The target was a DUF4347 domain-containing protein.

Target sequence: MKGKSLLFAGKMVFTSGNISFMPKSGEKSLFASYIKNRSDIDPNGMYDVVAHGSWNEIEVASGGKNYRLDARHAAKLIRKQPGFKKAKAIRLLSCNTGSRDDGFAQHLANALGKPVYAPNMTIYCYPNGVYWISDNGRRGVFLKFIPGGIKHGRK

Starting binder sequence: QNEKNKLLKKFLKIVDEIYEDVEDEEIEKLLIKLIEKLAKVLFDPENGIEFEKLKKKLFKKSGKKQRKKLRKAFKFVKKLFKAI

Computed backbone of the complex, before any changes:
Amino acid sequence: MKGKSLLFAGKMVFTSGNISFMPKSGEKSLFASYIKNRSDIDPNGMYDVVAHGSWNEIEVASGGKNYRLDARHAAKLIRKQPGFKKAKAIRLLSCNTGSRDDGFAQHLANALGKPVYAPNMTIYCYPNGVYWISDNGRRGVFLKFIPGGIKHGRK
Amino acid sequence: QNEKNKLLKKFLKIVDEIYEDVEDEEIEKLLIKLIEKLAKVLFDPENGIEFEKLKKKLFKKSGKKQRKKLRKAFKFVKKLFKAI
Repeated sequence: MKGKSLLFAGKMVFTSGNISFMPKSGEKSLFASYIKNRSDIDPNGMYDVVAHGSWNEIEVASGGKNYRLDARHAAKLIRKQPGFKKAKAIRLLSCNTGSRDDGFAQHLANALGKPVYAPNMTIYCYPNGVYWISDNGRRGVFLKFIPGGIKHGRK
Repeated sequence: QNEKNKLLKKFLKIVDEIYEDVEDEEIEKLLIKLIEKLAKVLFDPENGIEFEKLKKKLFKKSGKKQRKKLRKAFKFVKKLFKAI
């Protein structure tokens, strides 16, 4: 029926957990407040991580400040979260974290020993939780990163 | 908020239906740009001029079947803007 779709939609499935590293207020909190309303399917018990991101870092809000963490430091925070051990994979709801083969998502997968799904470009979300991946009219996707890929010093 | 969410859902359903059916890469690109720009308009109404330009361009490039669906979708957006 649907050969292709612009929006992420599907049956709701319970995730193994989730965490948001975004600020709790202000303009930088809006994506987190919107994406929490998502209803898309997560069939493999993924652990969702919401954060502002780039090709090689995520931002973590703490104590009124934003810190930029590479994948190794982010892994330490994620590893400690309730529900992480049960998760079969990580899904990064975080712009551009999958935009390069040797970037944040691959290093996070290596550090956590779990597959990581990450957007290859910008992720947009409406207030009702409907979201998609695109950049200036170009369709994006979640890419899957397997532990042990891109052997650049095993970071 | 409930009314705005319902209008958004109806609009997006139609856009997704058109996207699923079209084979024209330019129309696909315009549909994506339309929802990107709408997201920006919901944050800052000054983007409304660019959104209206995209509506017109998309309508012009679309076939008869798609135009019928687009008219319906544009009605939902019009109602959405009034609800703001």

All structures here were modelled, and every effect on binding is a computed judgment of the predicted interface, not a measurement.

## Round 1: D16N + I35M

In the binder's first helix, Asp16 hydrogen-bonded to target Ser5 and the Leu6 backbone. In its second helix, Ile35 packed against target Leu6 and Trp132 and made a backbone hydrogen bond to Tyr126.

Predicted binding was stronger, and this design replaced the start as the reference. Asn16 kept both hydrogen bonds, while Met35 also reached target Leu7. Flexible methionine may fit this hydrophobic patch better, though the edits were not separated.

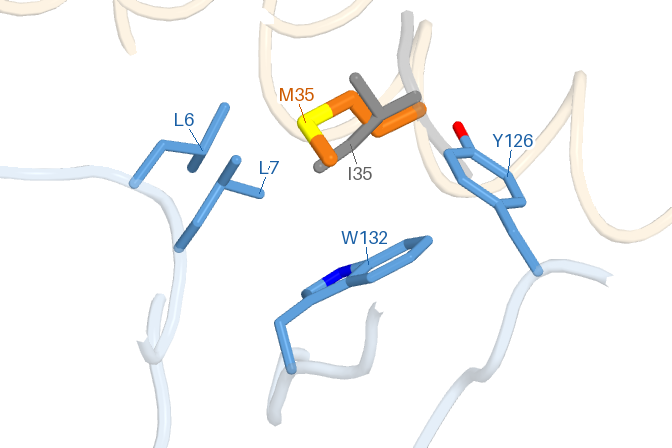
I35M beside target Leu6, Leu7, Tyr126 and Trp132, with the old side chain gray, the new one orange and target residues blue. Each close-up shows one of several predicted models, with close polar atoms joined by dashes; the discussion ignores those that don't recur across predictions.

## Round 2: L8A + M35I

Binder Leu8, in the first helix, rested on target Tyr126 and Asn128. Met35 touched target Leu6, Leu7, Tyr126 and Trp132.

The pair was predicted to be very harmful and was dropped. Ala8 no longer reached Asn128, and Ile35 lost both leucines. Shortening two side chains around Tyr126 probably loosened the packing there.

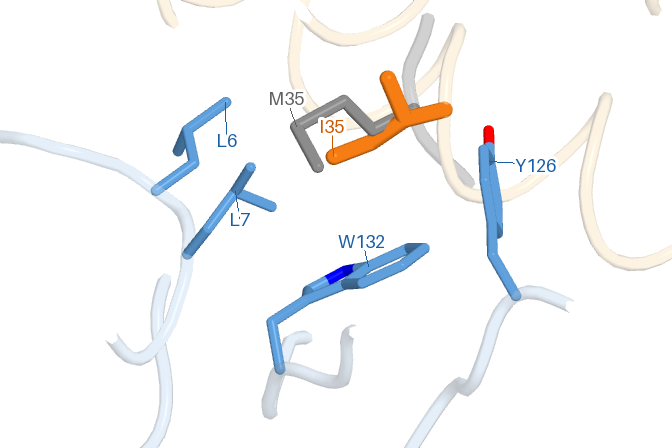
M35I with target Leu6, Leu7, Tyr126 and Trp132.

## Round 3: K29R + F43Y

At opposite ends of the binder's second helix, Lys29 lay against target loop residue Gly137, and Phe43 against Leu30 and Tyr34 of a target helix.

The edits were computed to be favorable, and both entered the reference. Arg29 added a hydrogen bond to the target's Asn136 backbone. Tyr43 stayed on Tyr34, left Leu30 and hydrogen-bonded to the Cys125 backbone. Guanidinium and hydroxyl groups suit exposed backbone, so either edit may have contributed.

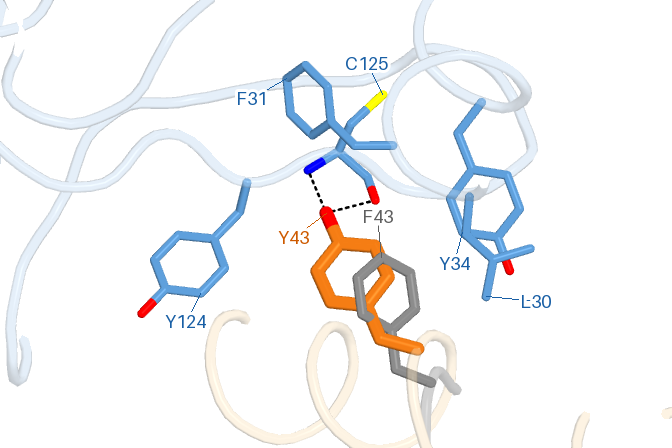
F43Y among target Leu30, Phe31, Tyr34, Tyr124 and Cys125.

## Round 4: R29Y + I32L + A39V

Along the binder's second helix, Arg29 bonded to the target's Asn136 backbone, Ile32 touched target Leu6, Gly137 and Arg139, and Ala39 sat against target Tyr124 and Tyr126.

Predicted binding was weaker, so the reference stood. Leu32 gained target Arg138 and Val39 gained Trp132, but Tyr29 lacked arginine's hydrogen bond, and binder Tyr43 lost its bond to target Cys125. Branched valine may have crowded a close fit against the tyrosines.

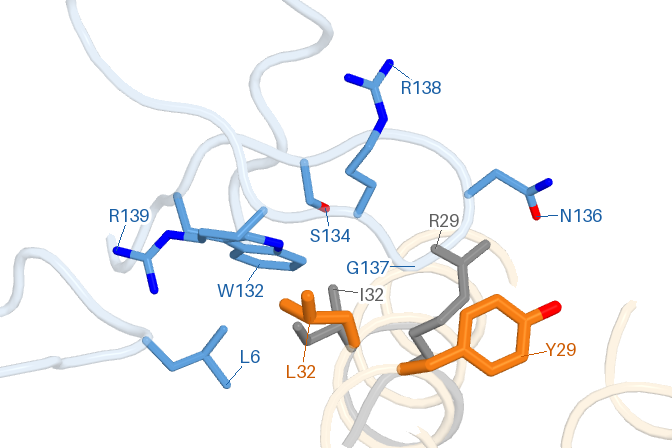
I32L and R29Y near target Leu6 and the loop from Ser134 to Arg139.

## Round 5: M35I + K40Q

Binder Met35 contacted target Leu6, Tyr126 and Trp132, while Lys40, further along the helix, lay on target Tyr124.

This combination was predicted to weaken binding and was set aside. Ile35 kept the same partners, but Gln40 only grazed Tyr124. Lysine's longer chain may cover that ring better, although a poorer fit of isoleucine could also be responsible.

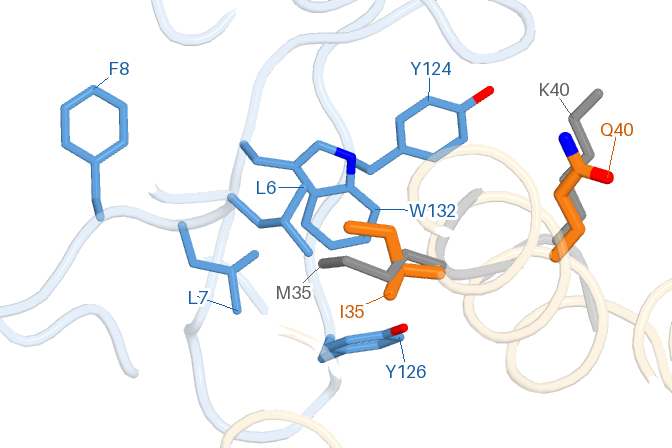
M35I and K40Q near target Leu6, Tyr124, Tyr126 and Trp132.

## Round 6: N16A + E36F

Binder Asn16 by now only brushed target Ser5 and Leu6. Glu36, midway along the second helix, packed on target Tyr124 and Asn136 and hydrogen-bonded to Ser134 and the backbone of Asp135, Asn136 and Gly137.

The result was computed to be strongly unfavorable, and neither edit was kept. The binder could no longer be placed reliably. Losing Glu36 was the likelier cause, since a carboxylate can accept hydrogen bonds from several loop amides and a phenyl ring cannot replace them.

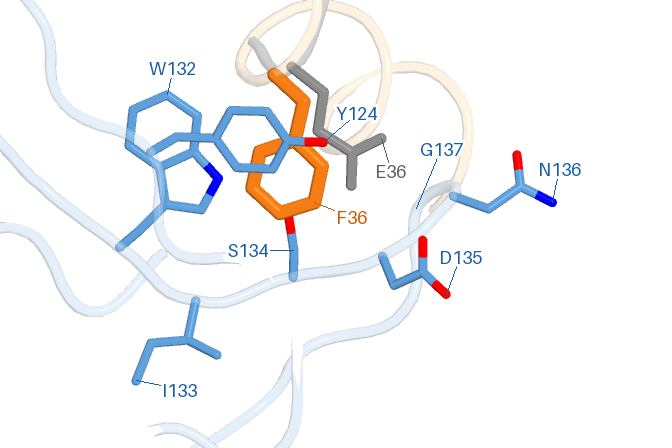
E36F, laid onto the earlier pose, beside target Tyr124 and Ser134 through Gly137.

## Round 7: R29K + Y43Q

Binder Arg29 bonded to the target's Asn136 backbone. Tyr43 packed on target Tyr34 and bonded to the Cys125 backbone.

The pair was predicted to be harmless, with no gain to displace the reference. Lys29 touched target Gly137 and sat near the like-charged Arg138, while Gln43 rested on Leu30. Both hydrogen bonds from round 3 were gone, suggesting that neither was essential.

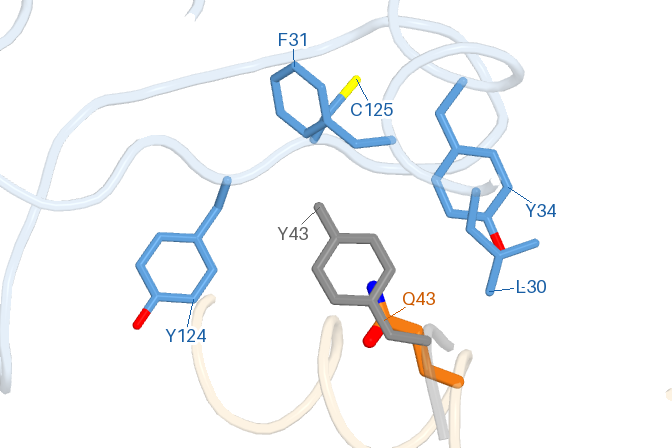
Y43Q with target Leu30, Phe31, Tyr34, Tyr124 and Cys125.

## Round 8: R29M + A39V

Binder Arg29 met target Asn136 and Gly137, and the methyl group of Ala39 faced target Tyr124 and Tyr126.

Predicted binding fell, and the edits were discarded. Met29 kept only Gly137, Val39 reached target Trp132, and binder Tyr43 again lost its bond to target Cys125. Since round 7 tolerated losing the same hydrogen bonds, crowding by valine was a plausible cause, though here and in round 4 position 29 also lost its charge.

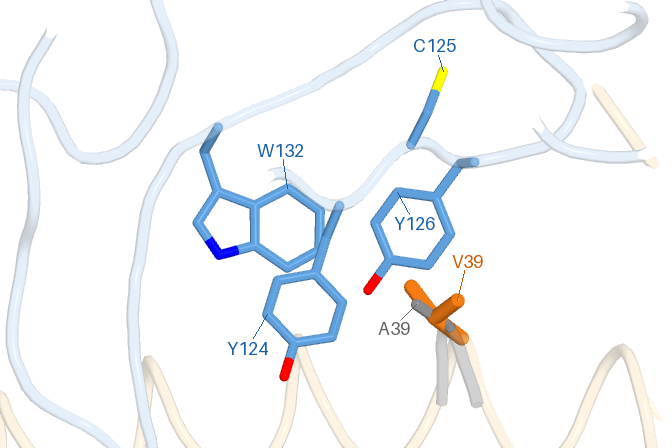
A39V against target Tyr124, Cys125, Tyr126 and Trp132.

## Round 9: M35I + E36R

Binder Met35 contacted target Leu6, Tyr126 and Trp132, and its neighbor Glu36 held the target loop from Ser134 to Gly137.

Predicted binding was far weaker, leaving the reference in place. No trustworthy pose emerged. Ile35 had allowed a pose before, which pointed to Arg36: a positive hydrogen-bond donor probably cannot serve a loop that wants an acceptor.

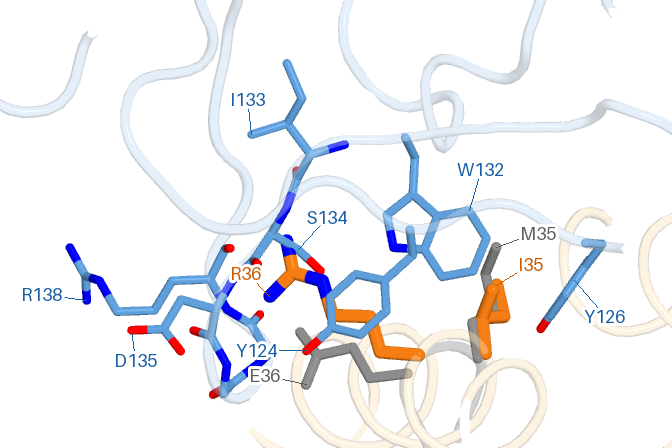
E36R and M35I, laid onto the earlier pose, near target Tyr124, Tyr126 and Trp132 through Arg138.

## Round 10: E20K + K33R

Glu20, in the binder's first helix, skimmed target Met1 and Lys4. Lys33, in the second, hydrogen-bonded to target Asn136 and packed on it and Gly137.

The computed effect was neutral, and the reference stayed. Lys20 remained marginal, also brushing target Lys2, and Arg33 reproduced lysine's contacts. The charge reversal probably lay too far toward the edge to matter.

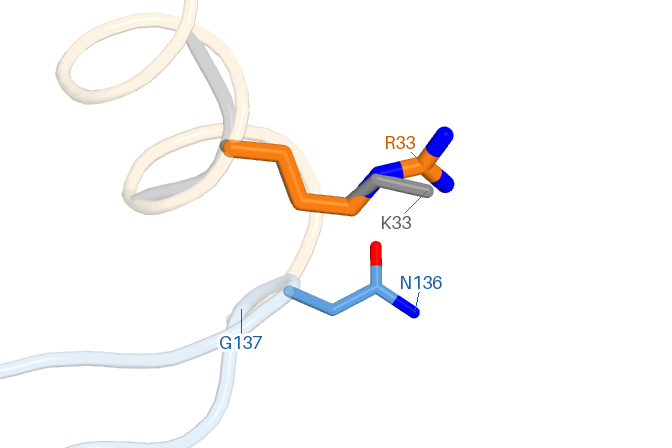
K33R beside target Asn136 and Gly137.

## Round 11: I32G + K33R + L38V

In the binder's second helix, Ile32 touched target Leu6, Gly137 and Arg139, Lys33 met target Asn136 and Gly137, and Leu38 leaned on target Tyr126.

These edits were predicted to be harmless but were not adopted. Gly32 made only faint contact, Arg33 kept Asn136, and Val38 still reached Tyr126. Packing at position 32 apparently contributed little.

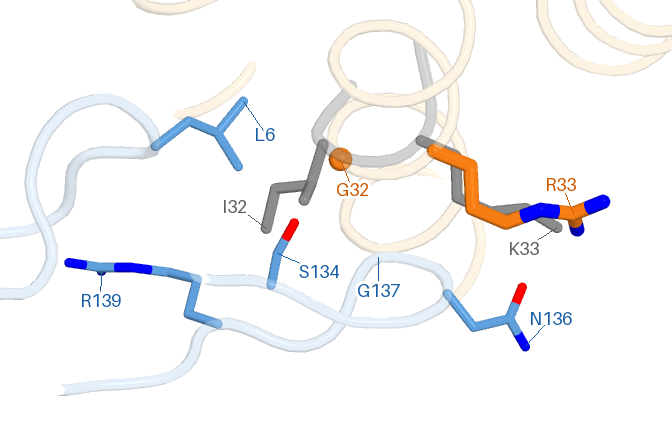
I32G and K33R near target Leu6, Asn136, Gly137 and Arg139.

## Round 12: K33I + L42F + K55A

Binder Lys33 hydrogen-bonded to target Asn136. Leu42, late in the second helix, packed on target Tyr126 and Pro127 and made a backbone hydrogen bond to Tyr34. Lys55, in the third helix, had no lasting target contact.

The trio was predicted to be helpful and became the reference. Phe42 kept leucine's contacts and also packed on Tyr34. Ile33 lay on target Asn136 and Gly137 without a hydrogen bond, Ala55 stayed clear, and binder Tyr43 lost its bond to target Cys125. A ring nestled among two tyrosines and a proline could explain the gain, but it was never tested alone.

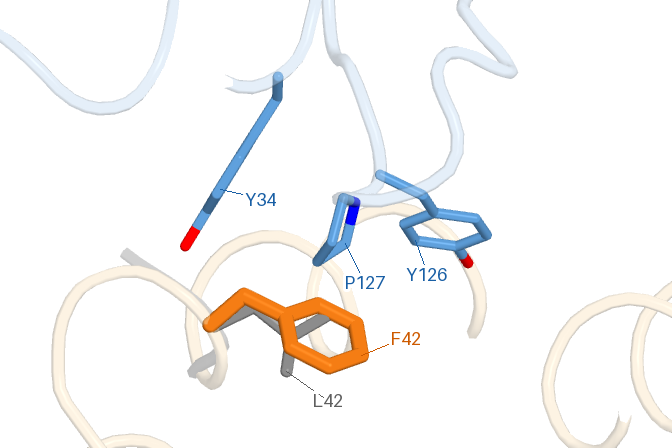
L42F among target Tyr34, Tyr126 and Pro127.

## Round 13: N5L + D44N

Asn5, early in the binder's first helix, touched target Asn128. Asp44, in the loop after its second helix, had no stable partner on the target.

Predicted binding was about the same, so the reference was retained. Leu5 added target Pro127, Asn44 grazed target Glu27, and binder Tyr43 regained its bond to target Cys125. These additions may have been too exposed to count for much.

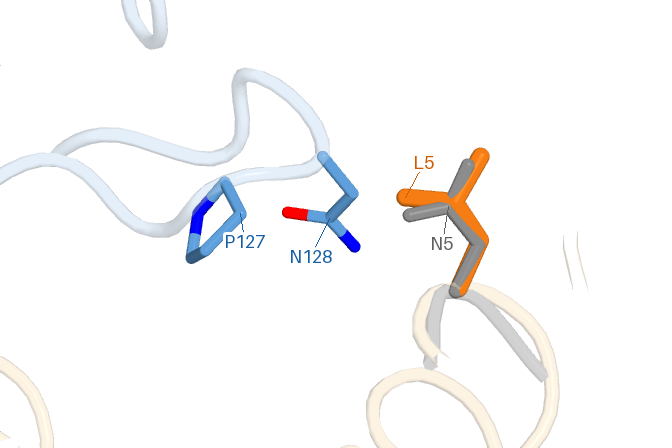
N5L near target Pro127 and Asn128, with the old binder laid onto the new pose.

## Round 14: E28K + I32F

Binder Glu28, in the second helix, made no persistent target contact, while Ile32 lay on target Gly137 and Arg139.

The pair was computed to be neutral and was not carried forward. Lys28 also stayed unengaged, and Phe32 extended to target Leu6 and Trp132. Position 32 seemed to accept a ring as readily as glycine.

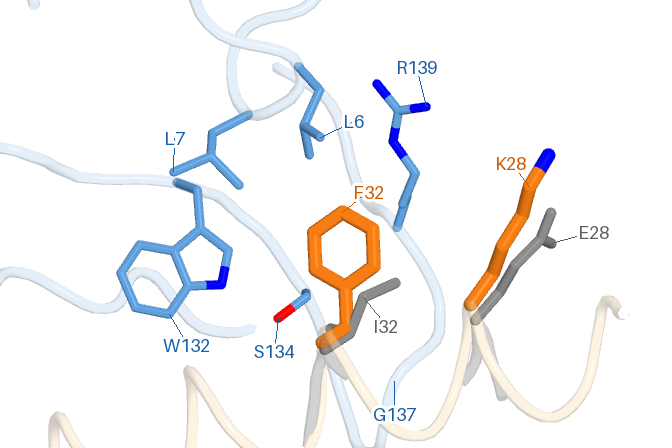
I32F and E28K near target Leu6, Trp132, Gly137 and Arg139.

## Round 15: I32F + D44N + L54A

Binder Ile32 touched target Gly137 and Arg139. Neither Asp44 nor the third helix's Leu54 engaged the target consistently.

Predicted binding hardly moved, and the reference held. Phe32 reached target Trp132, Asn44 hydrogen-bonded to target Glu27, and Ala54 stayed clear. Elsewhere, binder Tyr43 bonded to target Cys125 but left Leu30, and binder Arg29 lost its hydrogen bond. Small gains and losses may have cancelled.

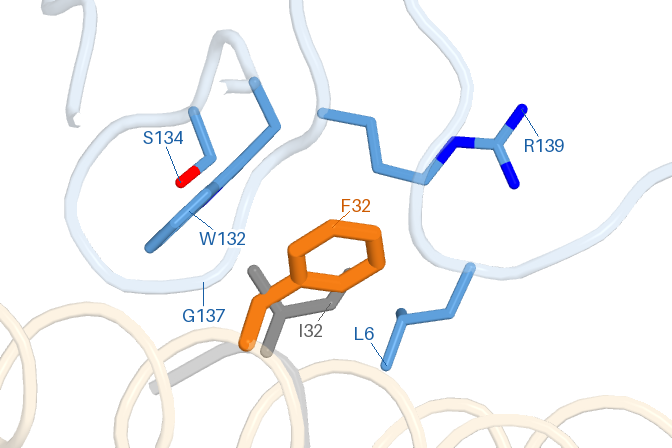
I32F with target Leu6, Trp132, Gly137 and Arg139.

## Round 16: L8Y + F42R

Binder Leu8 packed on target Tyr126 and Asn128, and Phe42 sat among target Tyr34, Tyr126 and Pro127.

The edits were predicted to weaken binding sharply and were rejected. The binder shifted: Tyr8 touched Tyr126 and Pro127, Arg42 merely brushed target Leu30, and binder Tyr43 came off target Tyr34. Charged arginine probably suited the aromatic site poorly, though tyrosine's bulk may also have displaced the binder.

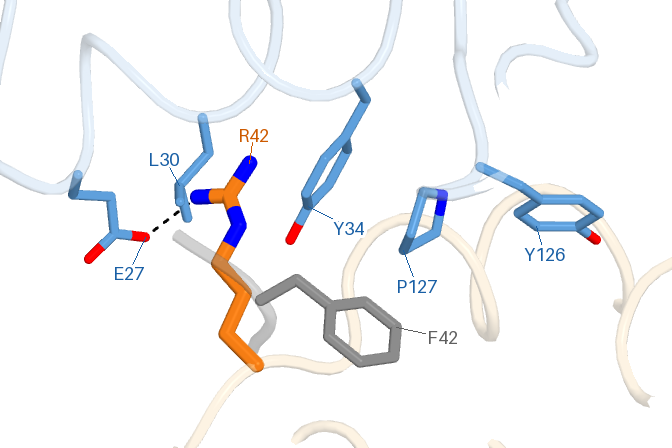
F42R near target Glu27, Leu30, Tyr34, Tyr126 and Pro127.

## Round 17: N5L + E46K + I49G

Binder Asn5 touched target Asn128. Glu46 and Ile49, in the third helix, had no sustained contact with the target.

The set was predicted to be harmless, and the reference was unchanged. Leu5 again added target Pro127, while Lys46 and Gly49 remained off the interface. Binder Tyr43 recovered its bond to target Cys125, but binder Asp44 approached the like-charged target Glu27. As in round 13, extra packing at the rim seemed to offer little.

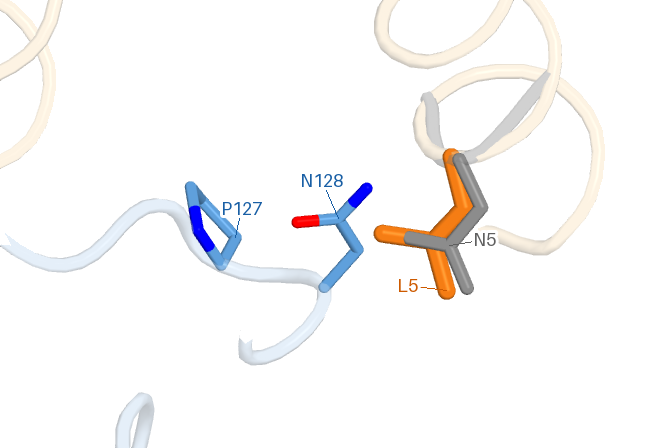
N5L beside target Pro127 and Asn128, with the old binder laid onto the new pose.

## The resulting design

The best design came from round 12 and carried D16N + K29R + K33I + I35M + L42F + F43Y + K55A. Its interface was modelled with confidence, and its predicted binding was much stronger than the start's.

Final binder sequence: QNEKNKLLKKFLKIVNEIYEDVEDEEIERLLIILMEKLAKVFYDPENGIEFEKLAKKLFKKSGKKQRKKLRKAFKFVKKLFKAI

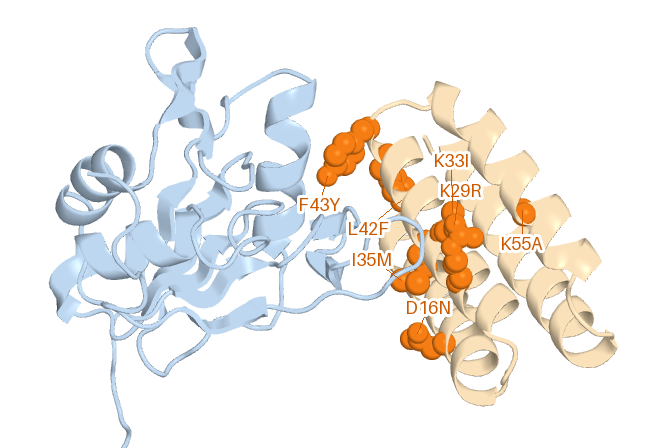
The final complex, with the target pale blue, the binder pale orange and side chains that differ from the start as orange spheres.

## What the target wants

The predictions favor glutamate at binder position 36, hydrogen-bonding to the target loop from Ser134 to Gly137. They also favor hydrophobic packing around target Tyr126: leucine at binder position 8, methionine at 35 beside target Trp132, a small alanine at 39, and phenylalanine at 42 against target Tyr34 and Pro127. Binder Leu12 and Leu38 complete this patch. Arginine at 29 and tyrosine at 43 arrived with a predicted gain, although their hydrogen bonds appeared dispensable.

Binder positions 5, 20, 28, 32, 33, 44 and the tested third-helix sites tolerated change. The predictions argue against phenylalanine or arginine at 36, arginine at 42, valine at 39, alanine or tyrosine at 8, and isoleucine at 35, especially alongside glutamine at 40. Every edit was tested with others, so these individual preferences remain inferences.